The target is chromosomal protein MC1 from DPANN archaea: MVKKFYIIRSGKNPKNSKDTEHVFTGASPRQAALKAAKRGYTNFMFRERGRRNSDGTVTIHVFKGSWKLVKYPRENKPSWLPDKIRMPVVKKVQTARVEEI

The starting binder is a 124-residue nanobody: QVQLVESGGGSVQAGGSLRLSCAASGSILRNYFVAWFRQAPGKGREGVAVIIDKPYYADAVKGRFTISQDNAKNTLYLQMNSLKPEDTAMYYCAAIDVGYSRYGIPRPRSFDYWGQGTQVTVSS

Folding the sequences together gives this model.
């Protein structure tokens, strides 16, 4: 599985955002976002490094992240863990297309 | 590239203490969940401790072992106190990607990366 690099963007809105030095890896935006959430990012956005849309724009993925109590799937739950565990979770807020990177 | 290297194993008499270290490459401790496993001779590999939102422990070690991590040094620790002969085992650290953790913590075959192990021997 090929892991991609997602560059965190600073700014209030996708269209005014700029690259930072912070990068997360993942096979998908969601997997990279989960790593950001694990590290404590709560409101963030990023772009895939080296990727442009056919119209020349770049897609910015906007997420919310948190640690929430979730039910561990029973078929995979070991006996010494509780039924519910606080885990990183993410919600995609939007995607946006921007001209500048 | 994920690399995990255990150290700190050795021989000790019952009642003694040891501190195991797991040195991780890059940002593994920040981006993965990392856990301690052990395997005694003739037995399967079993989970010992993991940090998720907080530490969790197998019943056999609860109250005696403490897991901690130092993100600045990219190192996971296992402080083992009040050691018993039944704690004798090869101890491993292992890492699982956050995106897959809901499906596999702490099942050994769900972990993608493993250290070489460090031997702990507790004599009576």
């Amino acid at each position: 599985m090929v892991k991609k690099f997602y560059i965190i963007r600073s700014g209030k809105n996708p269209k005014n955002s700029k690259d930072t030095e912070h990068v997360f890896t993942g096979a998908s935006p969601r997997q990279a976002a989960l790593k950001a959430a694990k590290r404590g990012y709560t409101n963030f956005m990023f772009r895939e490094r080296g990727r442009r849309n056919s119209d020349g724009t770049v897609t910015i993925h906007v997420f919310k992240g948190s640690w929430k109590l979730v039910k561990y799937p029973r078929e995979n739950k070991p006996s010494w863990l509780p039924d519910k565990i606080r885990m990183p979770v993410v919600k995609k807020v939007q995607t946006a297309r921007v001209e500048e990177i | 590239q994920v690399q995990l290297v255990e150290s700190g194993g050795g021989s000790v008499q019952a009642g003694g203490s040891l501190r195991l270290s797991c040195a991780a490459s890059g940002s593994i401790l920040r981006n993965y969940f990392v856990a301690w496993f052990r395997q005694a001779p003739g037995k399967g590999r079993e989970g010992v401790a993991v940090i998720i939102d907080k530490p969790y422990y197998a019943d056999a070690v609860k109250g005696r072992f403490t897991i901690s991590q130092d993100n600045a040094k990219n190192t996971l620790y296992l402080q083992m106190n009040s050691l018993k002969p039944e704690d004798t085992a090869m101890y491993y650290c292992a890492a699982i990607d956050v995106g897959y953790s809901r499906y596999g913590i702490p099942r050994p075959r769900s972990f993608d990366y493993w250290g070489q192990g460090t031997q702990v021997t507790v004599s009576s």

The site on MC1 includes a helical stretch rich in lysine and arginine, strand residues such as Trp67 and Ile85, and a loop running from Tyr72 to Pro82. The nanobody meets it with its CDR loops and is numbered sequentially along the chain, without an antibody scheme. Every structure and outcome here is a computed prediction, with no lab measurement behind it. Each candidate is made from the best design so far, the parent, and compared with it.

Binder Gly104, in CDR3, makes a backbone hydrogen bond to target Tyr72. Does Gly104 to Lys compromise predicted binding? No, it is essentially intact, and the parent stays. The lysine finds no lasting contact, which suggests that this hydrogen bond is dispensable.

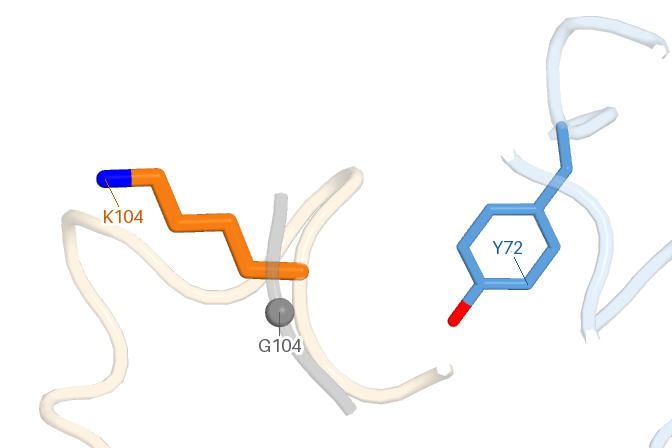
Gly104 to Lys near target Tyr72, with the old side chain in gray, the new one in orange and target residues in blue. In every panel, a dashed line is a polar contact in that particular model; the description keeps to bonds found in a majority of the models.

In CDR2, binder Ile52 rests on target Ile85, while binder Tyr56 lies against Trp80, Leu81, Pro82 and Ile85. Are Ile52 to Thr and Tyr56 to Pro likely to reinforce the interaction? No, they likely undermine it. The threonine touches Trp67 instead of Ile85, and the proline misses Trp80. Poorer hydrophobic coverage may outweigh a new salt bridge from binder Asp53 to target Arg86, though either mutation could be responsible.

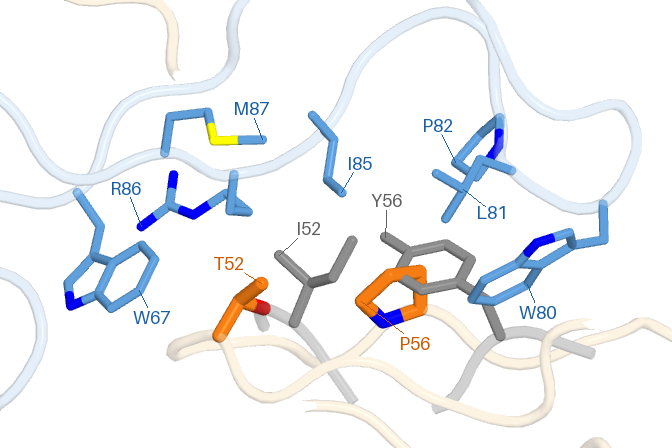
Ile52 to Thr and Tyr56 to Pro, with target Trp67, Trp80, Leu81, Pro82 and Ile85.

Binder Ser101, in CDR3, only grazes target Met87. Does Ser101 to Pro hold the target more firmly in the model? No, about as firmly. The proline has no stable partner, and the serine probably had little to lose.

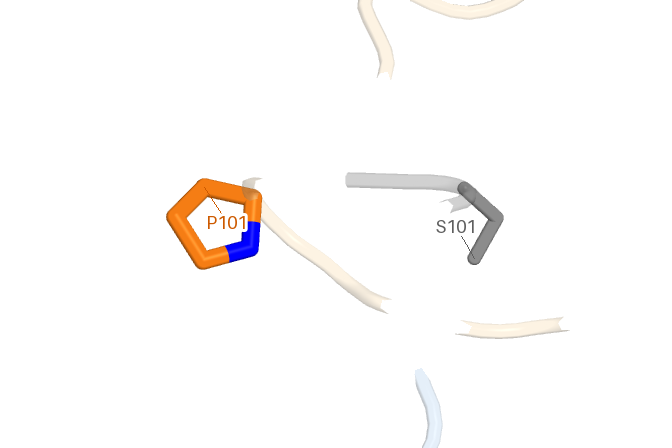
Ser101 to Pro, with the old binder laid onto the new pose and no target residue near enough to draw.

Back at binder Ile52, which leans on target Ile85, does Ile52 to Lys compromise binding? Yes, the prediction is far worse, and the model cannot place the binder reliably. A likely cause is the cost of putting a charge against a hydrophobic patch, with target Arg86 nearby.

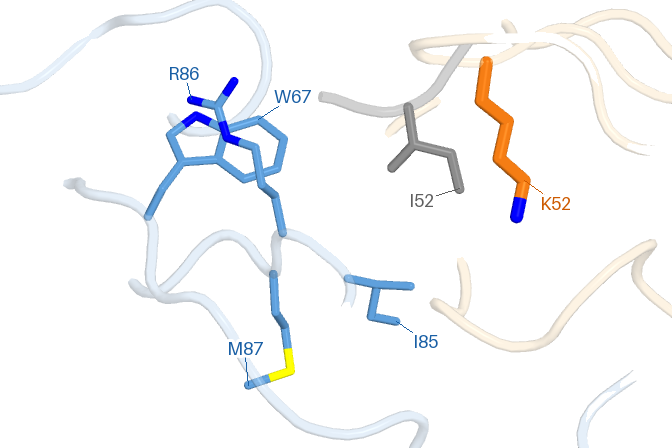
Ile52 to Lys, with target Trp67, Ile85, Arg86 and Met87.

Binder Ala58, in CDR2, brushes target Trp80. Is Ala58 to Tyr likely to reinforce the interaction? No, it likely leaves things as they are. The tyrosine does settle against Trp80, but more contact here apparently adds little.

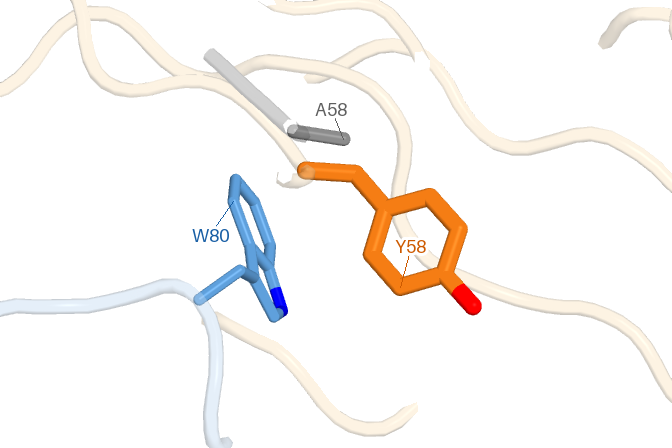
Ala58 to Tyr beside target Trp80.

Binder Asp53 sits against target Trp67 and Arg86, and binder Asp97, in CDR3, forms salt bridges with target Lys3 and Lys35. Do Asp53 to Glu and Asp97 to Trp give a firmer predicted hold than the parent's? No, a far weaker one. The glutamate keeps its neighbors and hydrogen bonds to the Arg86 backbone, while the tryptophan lies against Leu34 and Lys35. The salt bridges are gone and the pose shifts. Losing that charge pairing is a plausible cause, but the two mutations are not separated here.

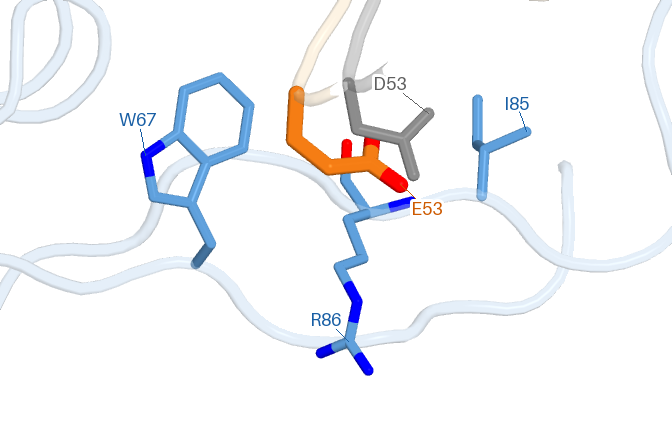
Asp53 to Glu, with target Trp67, Ile85 and Arg86.

Binder Tyr103, in CDR3, lightly touches target Tyr72 and Asn76. Does Tyr103 to Asp compromise predicted binding? Yes, it does. The aspartate makes no steady contact, the pose moves, and binder Val98 leaves target Lys38. The tyrosine's faint contacts do not explain this, so the effect may act through loop shape.

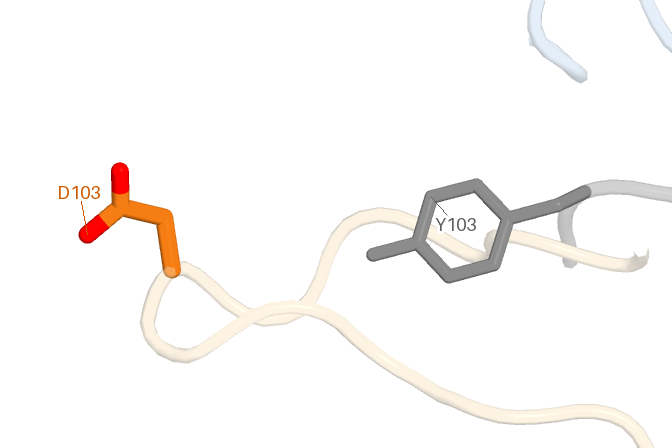
Tyr103 to Asp, with the old binder laid onto the new pose and no target residue near enough to draw.

With binder Ile52 on target Ile85 and binder Ala58 at the edge of Trp80, are Ile52 to Val and Ala58 to Gly likely to reinforce the interaction? No, it is likely unchanged. Valine still reaches Ile85, and glycine still skims Trp80. Set beside the threonine and lysine candidates, this suggests that position 52 can shrink a little if it stays hydrophobic.

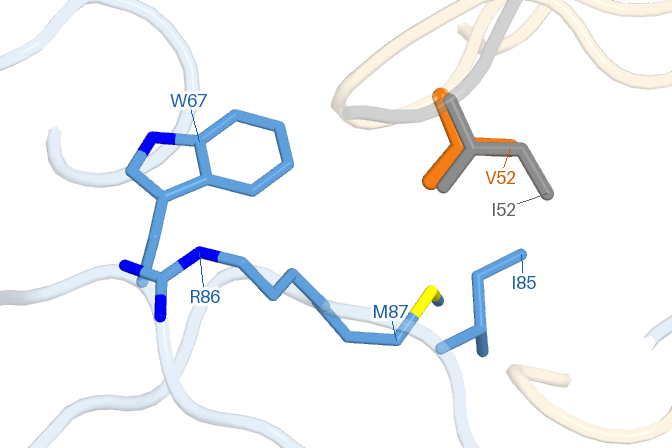
Ile52 to Val, with target Trp67, Ile85, Arg86 and Met87.

Binder Arg102 rests on target Val70, and its neighbor Tyr103 skims Tyr72 and Asn76. Do Arg102 to Phe and Tyr103 to Ile tighten the modelled grip? No, it is about as firm, so the parent stays. The phenylalanine spreads over Val70, Tyr72, Pro73 and Met87, the isoleucine meets Pro73, and both make backbone hydrogen bonds to Tyr72. The contacts alone do not explain why this brings no gain.

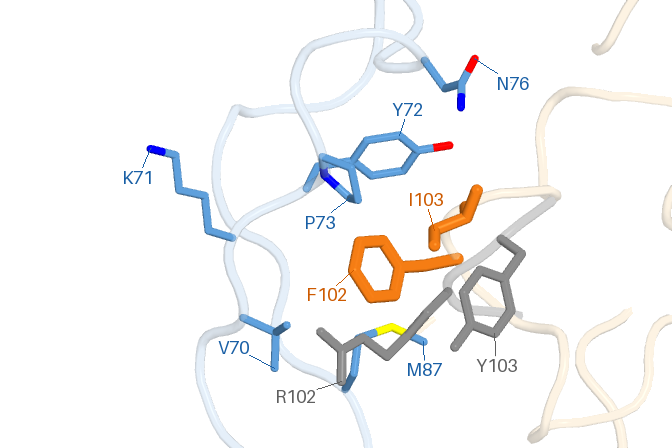
Arg102 to Phe and Tyr103 to Ile, with target Val70, Tyr72, Pro73, Asn76 and Met87.

Binder Asp53 lies against target Trp67 and Arg86. Does Asp53 to Glu, on its own, compromise predicted binding? Yes. The glutamate keeps both neighbors, but the pose shifts, and binder Arg30 loses its backbone hydrogen bond to target Lys38. The extra length may push the binder out of register. The drop is smaller than when Asp97 to Trp came with it, so that mutation probably did harm of its own.

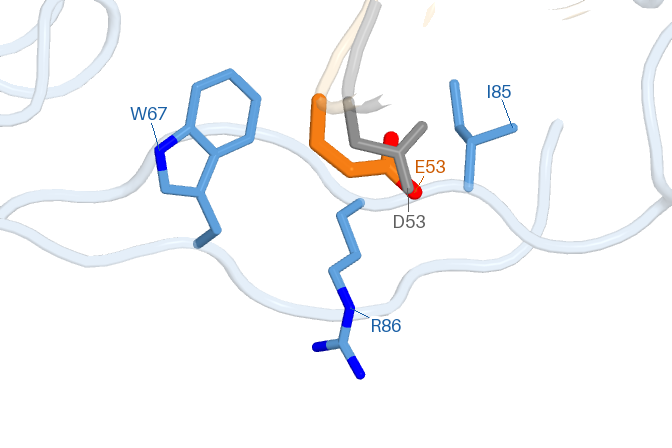
Asp53 to Glu alone, with target Trp67, Ile85 and Arg86.

At the same spot by target Trp67 and Arg86, is binder Asp53 to Gly likely to reinforce the interaction? No, it likely undermines it. Glycine gives up Arg86 and hardly reaches Trp67. Since both a longer side chain and a missing one fare worse, aspartate seems to be a close fit.

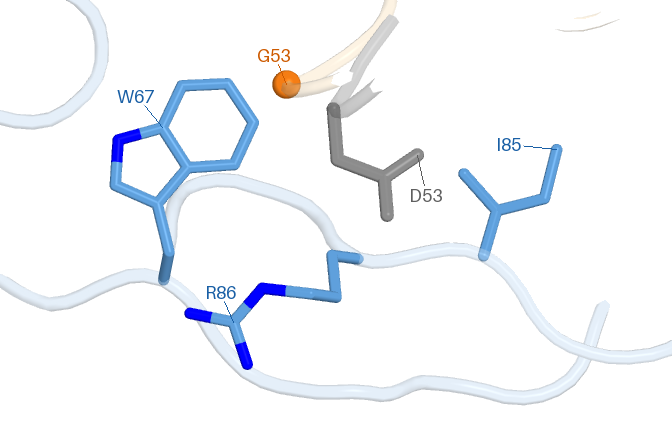
Asp53 to Gly, with target Trp67, Ile85 and Arg86.

Returning to binder Gly104 and its backbone hydrogen bond to target Tyr72, does Gly104 to Leu give a firmer predicted hold? No, much the same. The leucine only brushes Tyr72, and binder Leu29 loses a backbone hydrogen bond to target Lys38. As with lysine, the side chain seems to find little to engage.

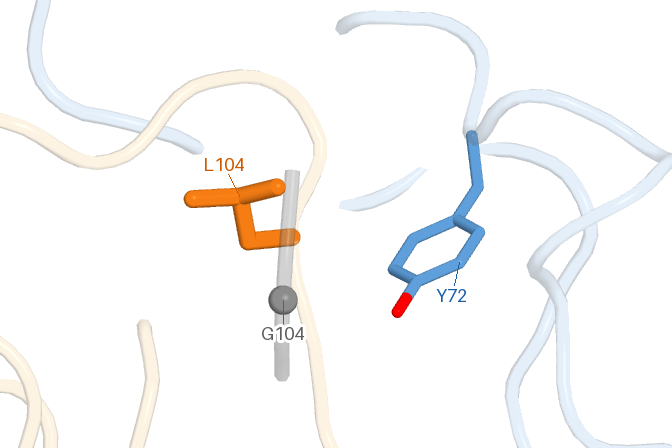
Gly104 to Leu near target Tyr72.

Binder Phe33, in CDR1, nestles among target Lys38, Trp67, Met87 and Pro88. Does Phe33 to Arg compromise predicted binding? Yes, severely, and no trustworthy pose emerges. The ring probably fills a largely nonpolar hollow, where arginine would bury a positive charge beside Lys38.

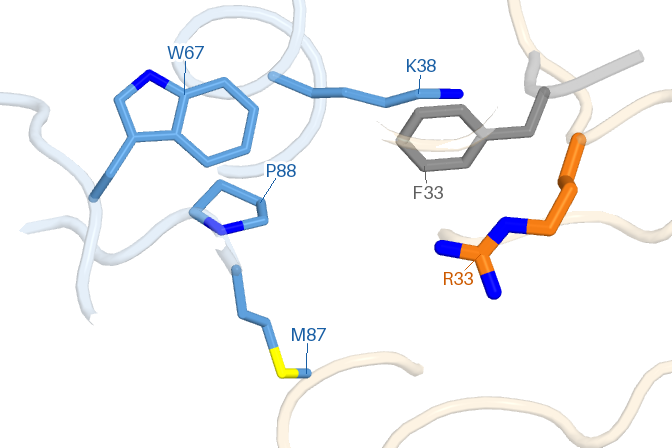
Phe33 to Arg, with target Lys38, Trp67, Met87 and Pro88.

Binder Asn31, also in CDR1, sits just within reach of target Phe24, Lys35, Lys38 and Arg39. Is Asn31 to Arg likely to reinforce the interaction? No, it likely undermines it badly, and the model finds no convincing placement. Repulsion from those basic target residues is a reasonable explanation.

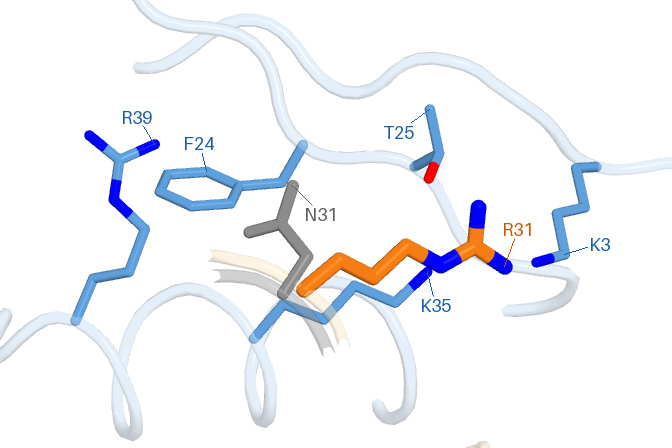
Asn31 to Arg, laid onto the earlier design's pose, with target Lys3, Phe24, Thr25, Lys35 and Arg39.

Binder Asn31 borders that basic cluster, while binder Lys54, in CDR2, has no steady target contact. Do Asn31 to Asp and Lys54 to Arg hold the target more firmly in the model? Yes, more firmly, and this candidate becomes the parent. Asp31 lies against target Lys35 and forms a salt bridge with Arg39, and binder Asp97 gains a hydrogen bond to target Gln31. Arg54 still has no partner. Charge complementarity at 31 would fit the earlier arginine result, but neither mutation is tested alone.

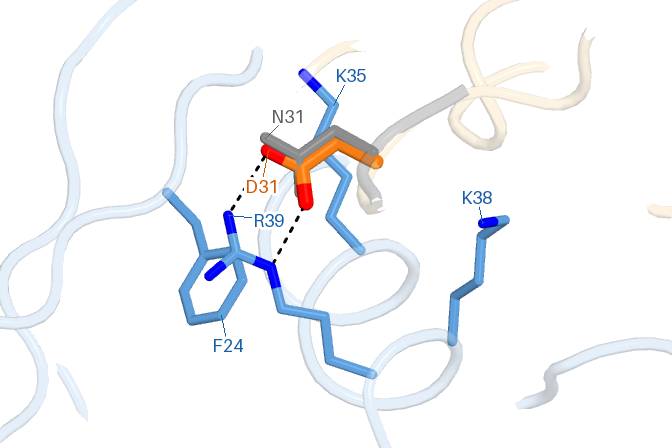
Asn31 to Asp, with target Phe24, Lys35, Lys38 and Arg39.

In this parent, binder Pro106 of CDR3 rests on target Pro78 and Leu81. Does Pro106 to Asn compromise predicted binding? It doesn't; it strengthens it, and the mutation is carried forward. The asparagine lies against Pro78 and Trp80. Elsewhere, binder Asp31 reaches target Phe24, Tyr32 reaches Lys35 and Ile52 reaches Met87, while Phe33 leaves Met87 and Asp97 loses its bond to Gln31. Removing the rigid proline may let the interface settle, though the local contacts give no clear reason.

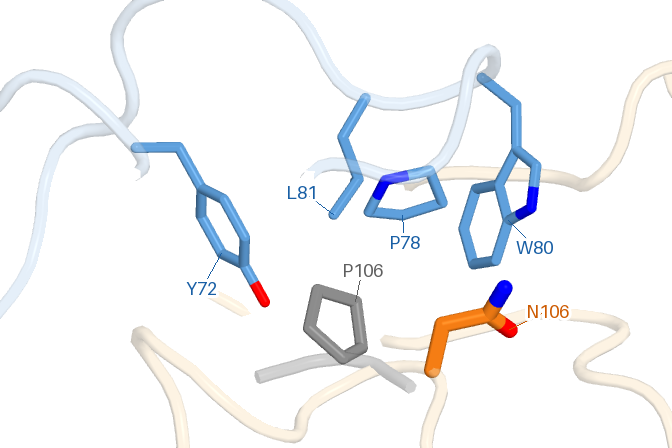
Pro106 to Asn, with target Tyr72, Pro78, Trp80 and Leu81.

Binder Gly99, in CDR3, makes only glancing contact with target Leu34. Is Gly99 to Glu likely to reinforce the interaction? Yes, it likely does, and this candidate is the new parent. The glutamate forms a salt bridge with target Arg30, hydrogen bonds to Gln31 and lies along Leu34. It seems well suited to this helix, with a carboxylate for the polar groups and a carbon stem for the leucine.

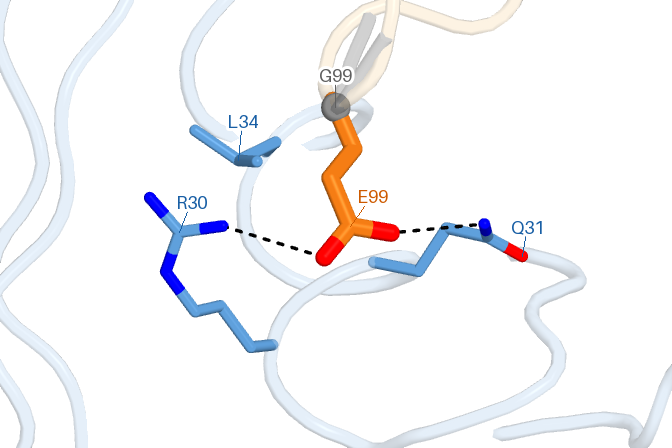
Gly99 to Glu, with target Arg30, Gln31 and Leu34.

Binder Val98 now sits among target Leu34, Lys38 and Pro88, and binder Tyr103 makes a backbone hydrogen bond to Tyr72. Do Val98 to Phe and Tyr103 to Phe give a firmer predicted hold? No, a far weaker one. Phe98 keeps Leu34 but trades Lys38 and Pro88 for Met87, and Phe103 touches Pro73 without the hydrogen bond. Binder Glu99 also slips off Leu34. Crowding at 98 is plausible, but the change at 103 may contribute too.

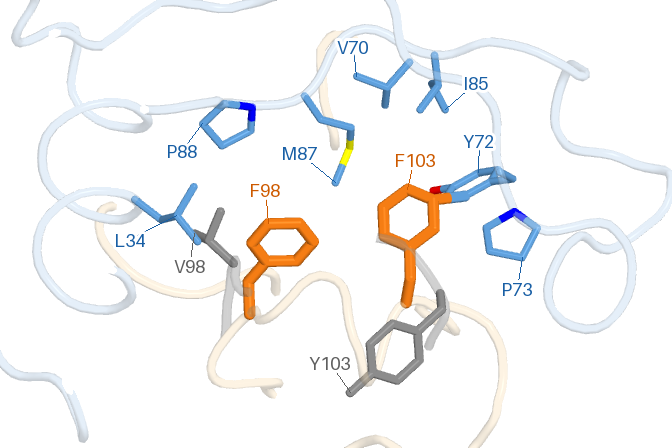
Val98 to Phe and Tyr103 to Phe, with target Leu34, Tyr72, Pro73, Met87 and Pro88.

Binder Ala58 rests against target Trp80 in the current parent. Does Ala58 to Lys compromise predicted binding? No, it is intact but no better, so the parent stays. The lysine also lies against Trp80. With tyrosine and glycine tolerated too, this position probably sits at a forgiving edge.

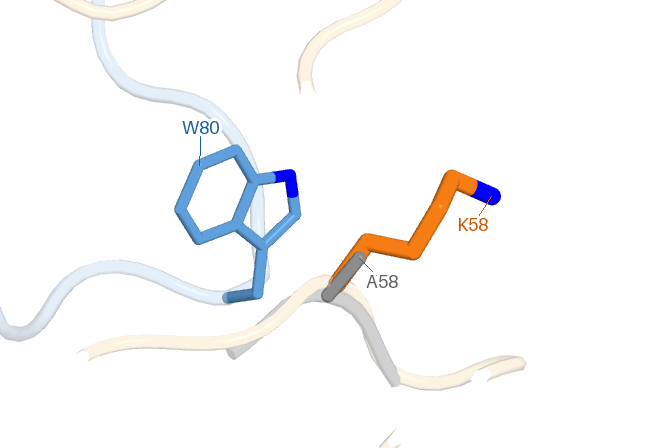
Ala58 to Lys beside target Trp80.

The best design carries Asn31 to Asp, Lys54 to Arg, Gly99 to Glu and Pro106 to Asn. It is predicted to bind far better than the start, with a confidently modelled interface.

Its sequence is: QVQLVESGGGSVQAGGSLRLSCAASGSILRDYFVAWFRQAPGKGREGVAVIIDRPYYADAVKGRFTISQDNAKNTLYLQMNSLKPEDTAMYYCAAIDVEYSRYGINRPRSFDYWGQGTQVTVSS

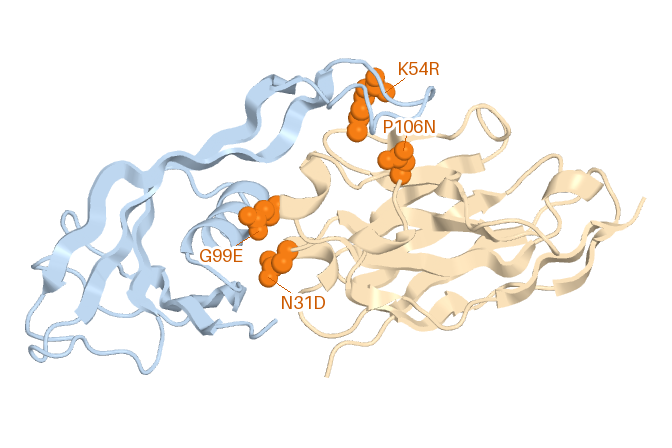
The final complex, with the target in pale blue, the binder in pale orange and the side chains that differ from the start as orange spheres.

For this target, the predictions favor acidic side chains facing the basic residues: binder Asp31 by target Arg39, Asp97 by Lys3 and Lys35, and Glu99 by Arg30. They also favor nonpolar cover over the strands and loop, with binder Phe33 against target Trp67 and Pro88, isoleucine or valine at 52 against Ile85, and probably Tyr56 across Trp80 to Ile85. Aspartate suits position 53 better than glutamate or glycine, and asparagine suits 106 better than proline.

Binder positions 58, 101 and 104 tolerate the changes tried but offer no predicted gain. The predictions argue against positive charge at 31, 33 or 52, against aspartate at 103 and, less certainly, against large aromatic rings at 97 or 98.